# A nanobody against a bacterial nucleoside phosphate hydrolase

A single tryptophan stood out among the many glutamates at this site on the target, a putative bacterial 2'-deoxynucleoside 5'-phosphate N-hydrolase 1. The binder was a nanobody, numbered here straight along its chain.

Target sequence: MKIYFCGSIAGGRKFVDSYKQIVDHLKQAGHEVLSEHIVKDDIFEWEKKFSPEEIYTRDVEMLDEAEAVIAEVSNPSLGVGYEICYAEKRGVPVLCLYQEGLFVSRMITGNTAENVRIETYRDIDELKKLVDQFLDYKEW

Starting nanobody: QVQLVESGGGLVQAGGSLRLSCAASGFTSGLYYTAWYRQAPGKEREWVAAISGSGRFIKYADSVKGRFTISRDNAKNTVYLQMNSLKPEDTAVYYCYVLSGGDYWGQGTQVTVSA

Every structure, and every gain, loss or tie in binding, was a computational estimate and not a measurement. Each variant added one mutation to the working design, the best up to that point, and was compared with it.

## The CDR1 and CDR3 loops

G30S put a serine into the nanobody's CDR1. The starting design could not be placed reliably on the target, so the glycine had no contacts to speak of. With this mutation, predicted affinity rose, and the variant became the working design. S30 made hydrogen bonds to the target's E65, one of them through the backbone. A small hydroxyl suits a carboxylate, and losing glycine's flexibility may also have steadied the loop.

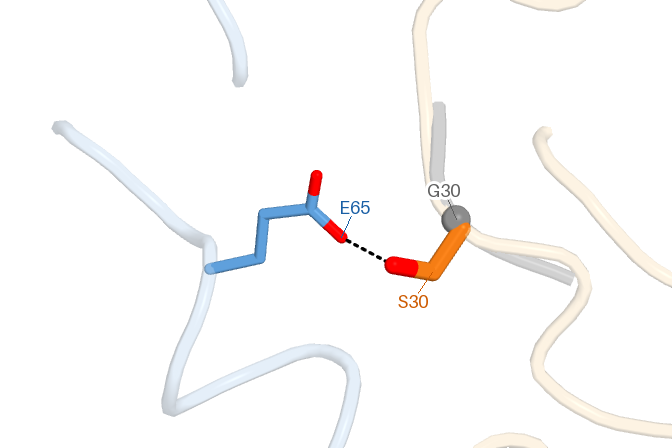
G30S beside target E65, with the old side chain in gray, the new one in orange and the target in blue. Throughout, dashed lines are the polar contacts of just the one model drawn; the description keeps to bonds found in a majority of the models.

G101R replaced a CDR3 glycine that only grazed target V33, L34 and E36. With it in place, the target was predicted to be engaged better, and the mutation was kept. R101 lay against E32 and formed a salt bridge with E36, while the whole nanobody shifted. Binder Y32 moved from L34 to R58, Y33 settled on T57 and S52 on E61, and T28 and S29 lost their hydrogen bonds to E32. The positive charge suited this acidic patch, but the gain may have owed more to the new seating than to the salt bridge.

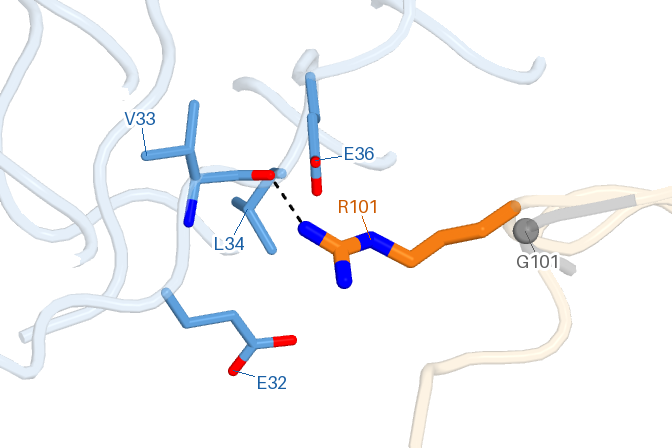
G101R near target E32, V33, L34 and E36, with the old binder laid onto the new pose.

## CDR2 and the target helix

K59Y removed a CDR2 lysine that formed a salt bridge with target E53. The change increased the nanobody's computed affinity and was carried forward. Y59 made a hydrogen bond to T57 instead. A rigid ring with a polar tip probably fitted the helix better than a flexible lysine, whose exposed salt bridge may have been worth little.

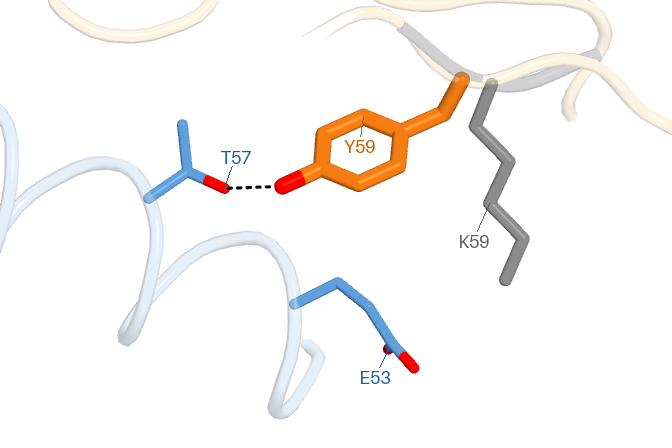
K59Y with target E53 and T57.

F57L changed a nearby phenylalanine that rested on target Y56, T57 and V60. The model suggested that this left affinity lower than before, so F57 stayed. Leucine still touched Y56 and T57 but no longer V60, and was apparently too small to cover this fairly hydrophobic patch.

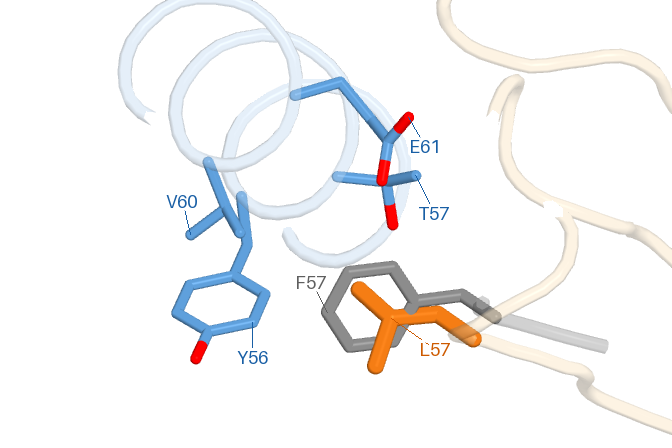
F57L with target Y56, T57, V60 and E61.

## The CDR1 tyrosines and the flank of CDR3

Y32F took the hydroxyl off a CDR1 tyrosine that lay across target R58, E61 and M62 and hydrogen-bonded to E65. It made predicted binding far weaker and was discarded. The variant had no dependable pose. Since phenylalanine retains the ring, the hydroxyl and its bond to E65 were the likely loss.

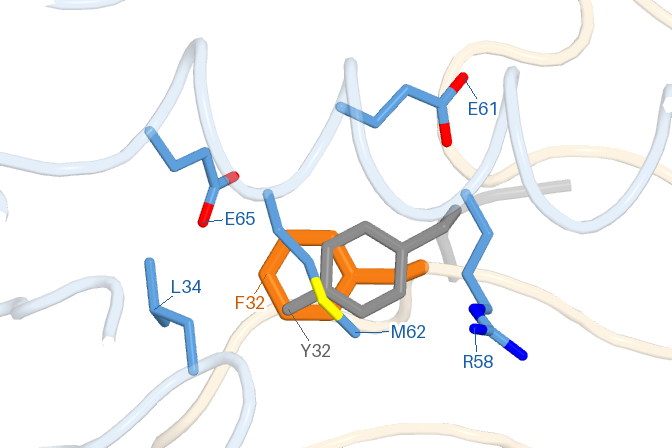
Y32F with target R58, E61, M62 and E65.

D103Y replaced a CDR3 aspartate that formed a salt bridge with target K49 and touched F50. This variant's affinity was estimated to be higher, and it became the working design. Y103 nestled against W46, K49 and F50. Elsewhere, binder Y33 gained a hydrogen bond to E53, and Y97 packed against E54 and hydrogen-bonded to it, while Y37 lost its bond to that glutamate. An aromatic ring probably made better use of this aromatic corner, and shedding a negative charge may have helped on so acidic a surface.

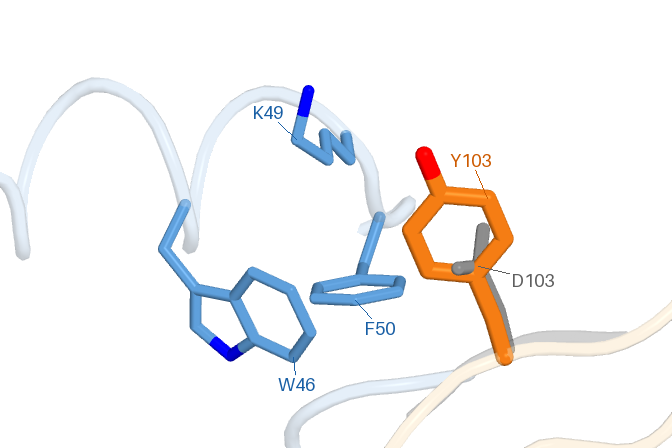
D103Y with target W46, K49 and F50.

Y33R put arginine in place of the CDR1 tyrosine that sat on target E53, E54 and T57 and hydrogen-bonded to E53. Affinity was expected to fall sharply, and Y33 was retained. No reliable complex emerged. Although two glutamates were at hand, a positive charge apparently could not replace the flat ring and its hydroxyl.

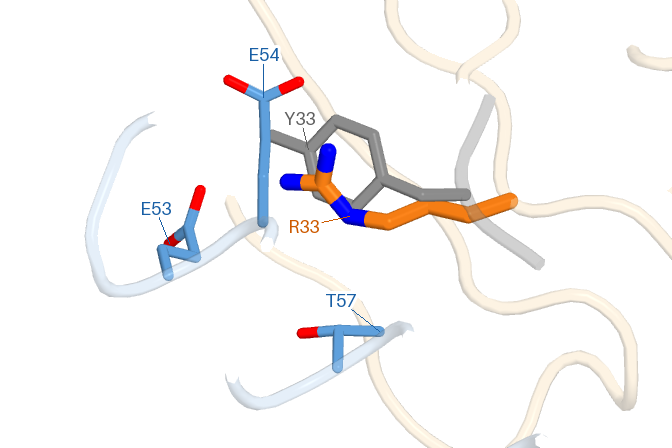
Y33R laid onto the earlier pose, with target E53, E54 and T57.

S29G trimmed a CDR1 serine that merely brushed target E32. The target was predicted to be engaged about as well as before, so the working design stood. G29 made no lasting contact, and there had probably been little to lose.

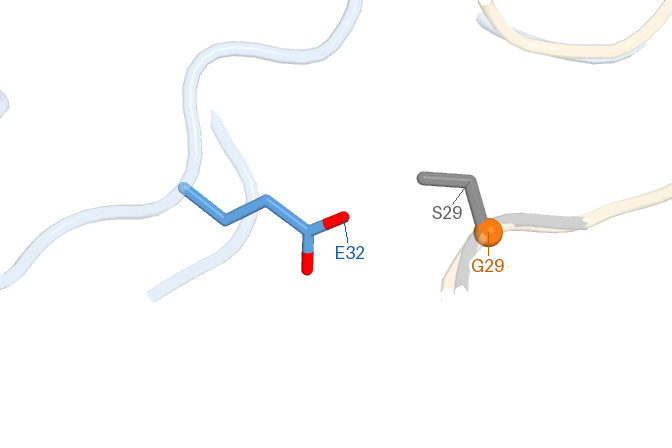
S29G near target E32.

L99H changed a CDR3 leucine that packed against target F50, E54 and R58. The mutation greatly decreased computed affinity and was dropped. The nanobody no longer found a convincing position. Leucine presumably fitted against the F50 ring and the nonpolar stems of the two charged residues in a way that a flat, polar histidine could not.

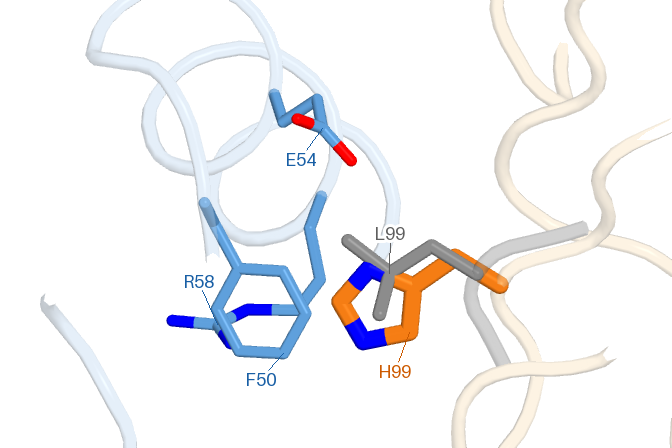
L99H laid onto the earlier pose, with target F50, E54 and R58.

## The acidic rim and the helix face

R101K exchanged one positive side chain for another. By then, the arginine formed salt bridges with target E32 and E36, hydrogen-bonded to the V33 backbone and lay against L34. The model left affinity about where it was, and R101 stayed. Lysine reproduced all of those contacts, which plausibly explained the tie.

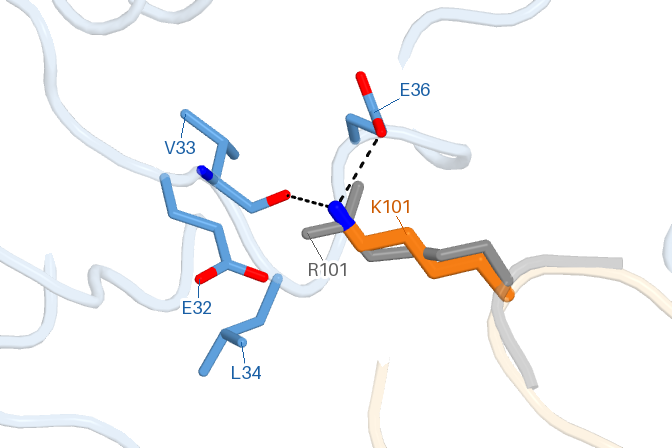
R101K with target E32, V33, L34 and E36.

R101T put a short, neutral residue in place of the same arginine, with its salt bridges to E32 and E36. It made predicted binding hardly any different and was not adopted. T101 lost the arginine's contacts and only skimmed target W46, so the contacts did not explain the result. The salt bridges seemed dispensable in this design, and the earlier gain here may have come from replacing a flexible glycine.

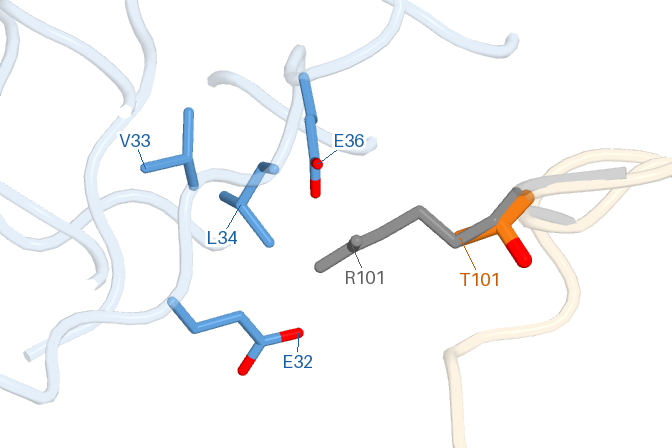
R101T with target E32, V33, L34 and E36.

S52L enlarged a CDR2 serine that sat against target E61 and hydrogen-bonded to it. The variant's affinity was estimated to be far below that of the working design, which was left unchanged. No trustworthy pose remained. Leucine offered no hydroxyl and probably crowded the glutamate.

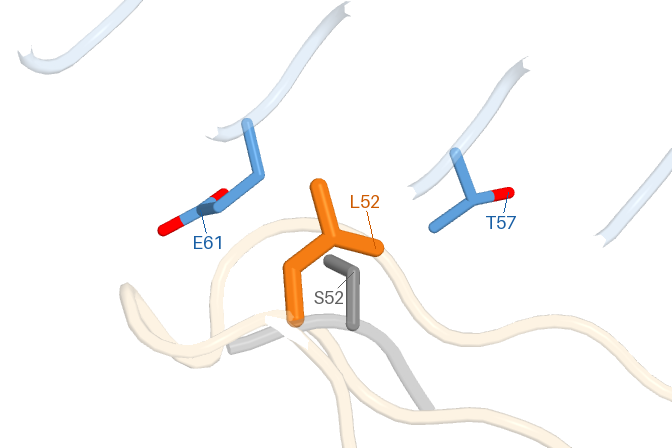
S52L with target T57 and E61.

Y33Q returned to the tyrosine on target E53, E54 and T57. With glutamine there, affinity was expected to drop steeply, and the mutation was set aside. The binder could not be placed with confidence. Glutamine can donate a hydrogen bond, but it likely lacked the ring's reach and broad packing surface.

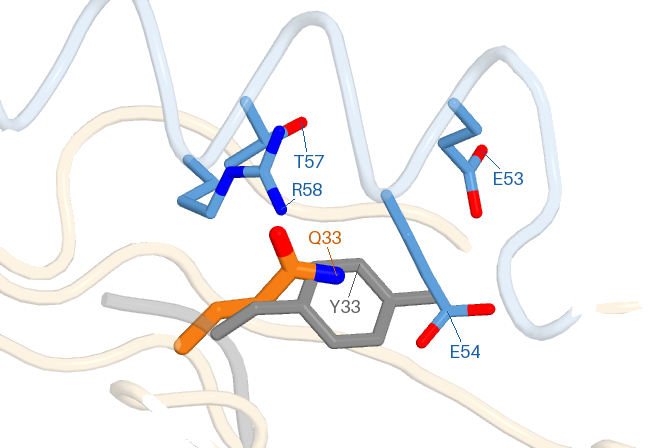
Y33Q laid onto the earlier pose, with target E53, E54, T57 and R58.

S52N gave the serine facing target E61 a polar replacement. The target was predicted to be engaged much worse, so S52 stayed. Again there was no settled pose. Because polar asparagine fared as poorly as leucine, limited room or the exact placement of the hydroxyl seemed to matter more than polarity alone.

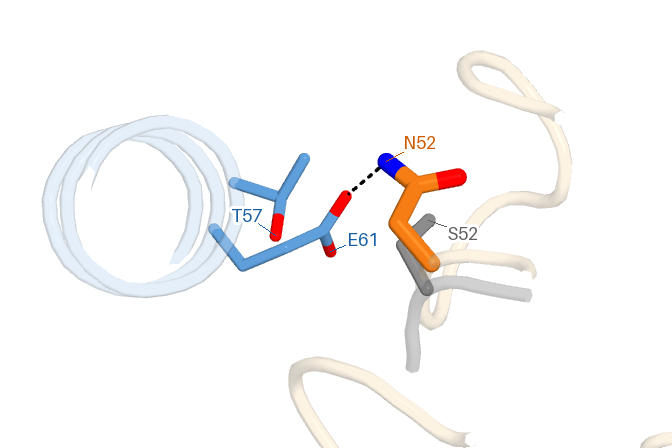
S52N with target T57 and E61.

Y33N put a short amide in place of the ring that covered target E53, E54 and T57. The change cut computed affinity heavily and was not kept. As with arginine and glutamine, no reliable complex formed, which suggested that hydrogen-bonding ability could not make up for the tyrosine's shape.

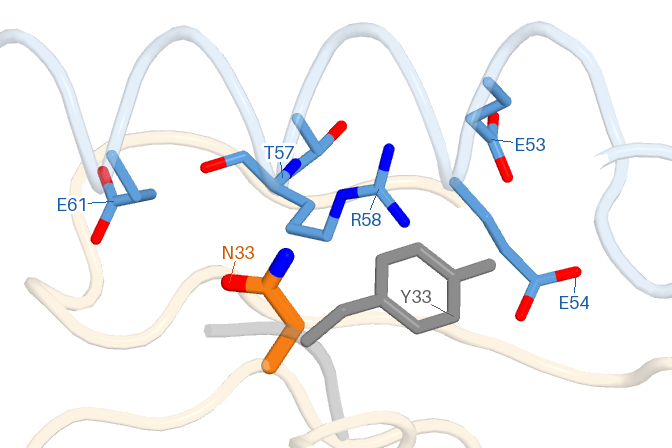
Y33N laid onto the earlier pose, with target E53, E54, T57, R58 and E61.

## The whole interface

The best design overall was G30S/K59Y/G101R/D103Y. It had a confidently modelled interface and was predicted to bind far better than the starting nanobody.

Final nanobody: QVQLVESGGGLVQAGGSLRLSCAASGFTSSLYYTAWYRQAPGKEREWVAAISGSGRFIYYADSVKGRFTISRDNAKNTVYLQMNSLKPEDTAVYYCYVLSRGYYWGQGTQVTVSA

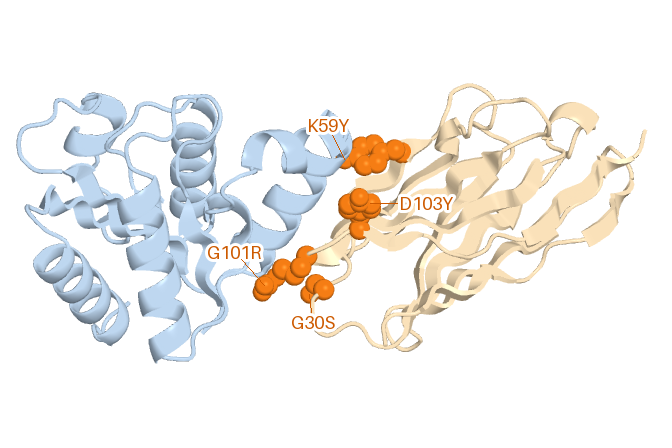
The final complex, with the target in pale blue, the binder in pale orange and the mutated side chains as orange spheres.

The predictions favored a binder that covered the target's helix from E53 to E65 with rings and well-placed hydroxyls. In CDR1, that meant S30 and Y32 bonding to E65, and Y33 lying over E53, E54 and T57. In CDR2, it meant a small serine at 52 against E61, a phenylalanine at 57 reaching V60 and a tyrosine at 59 bonding to T57. Binder G53 and S54 also held E61, and R56 met D64 and Y86, though none of these was varied.

In CDR3, the predictions favored hydrophobic L99 against F50 and aromatic Y103 beside W46, with the untested Y97 on E54. Position 101 accepted arginine, lysine or threonine, and position 29 serine or glycine. The changes to avoid were removing the hydroxyl at 32 or the ring at 33 or 57, enlarging 52, and putting polar histidine at 99. Acidic as the target was, close fit appeared to count for more than salt bridges.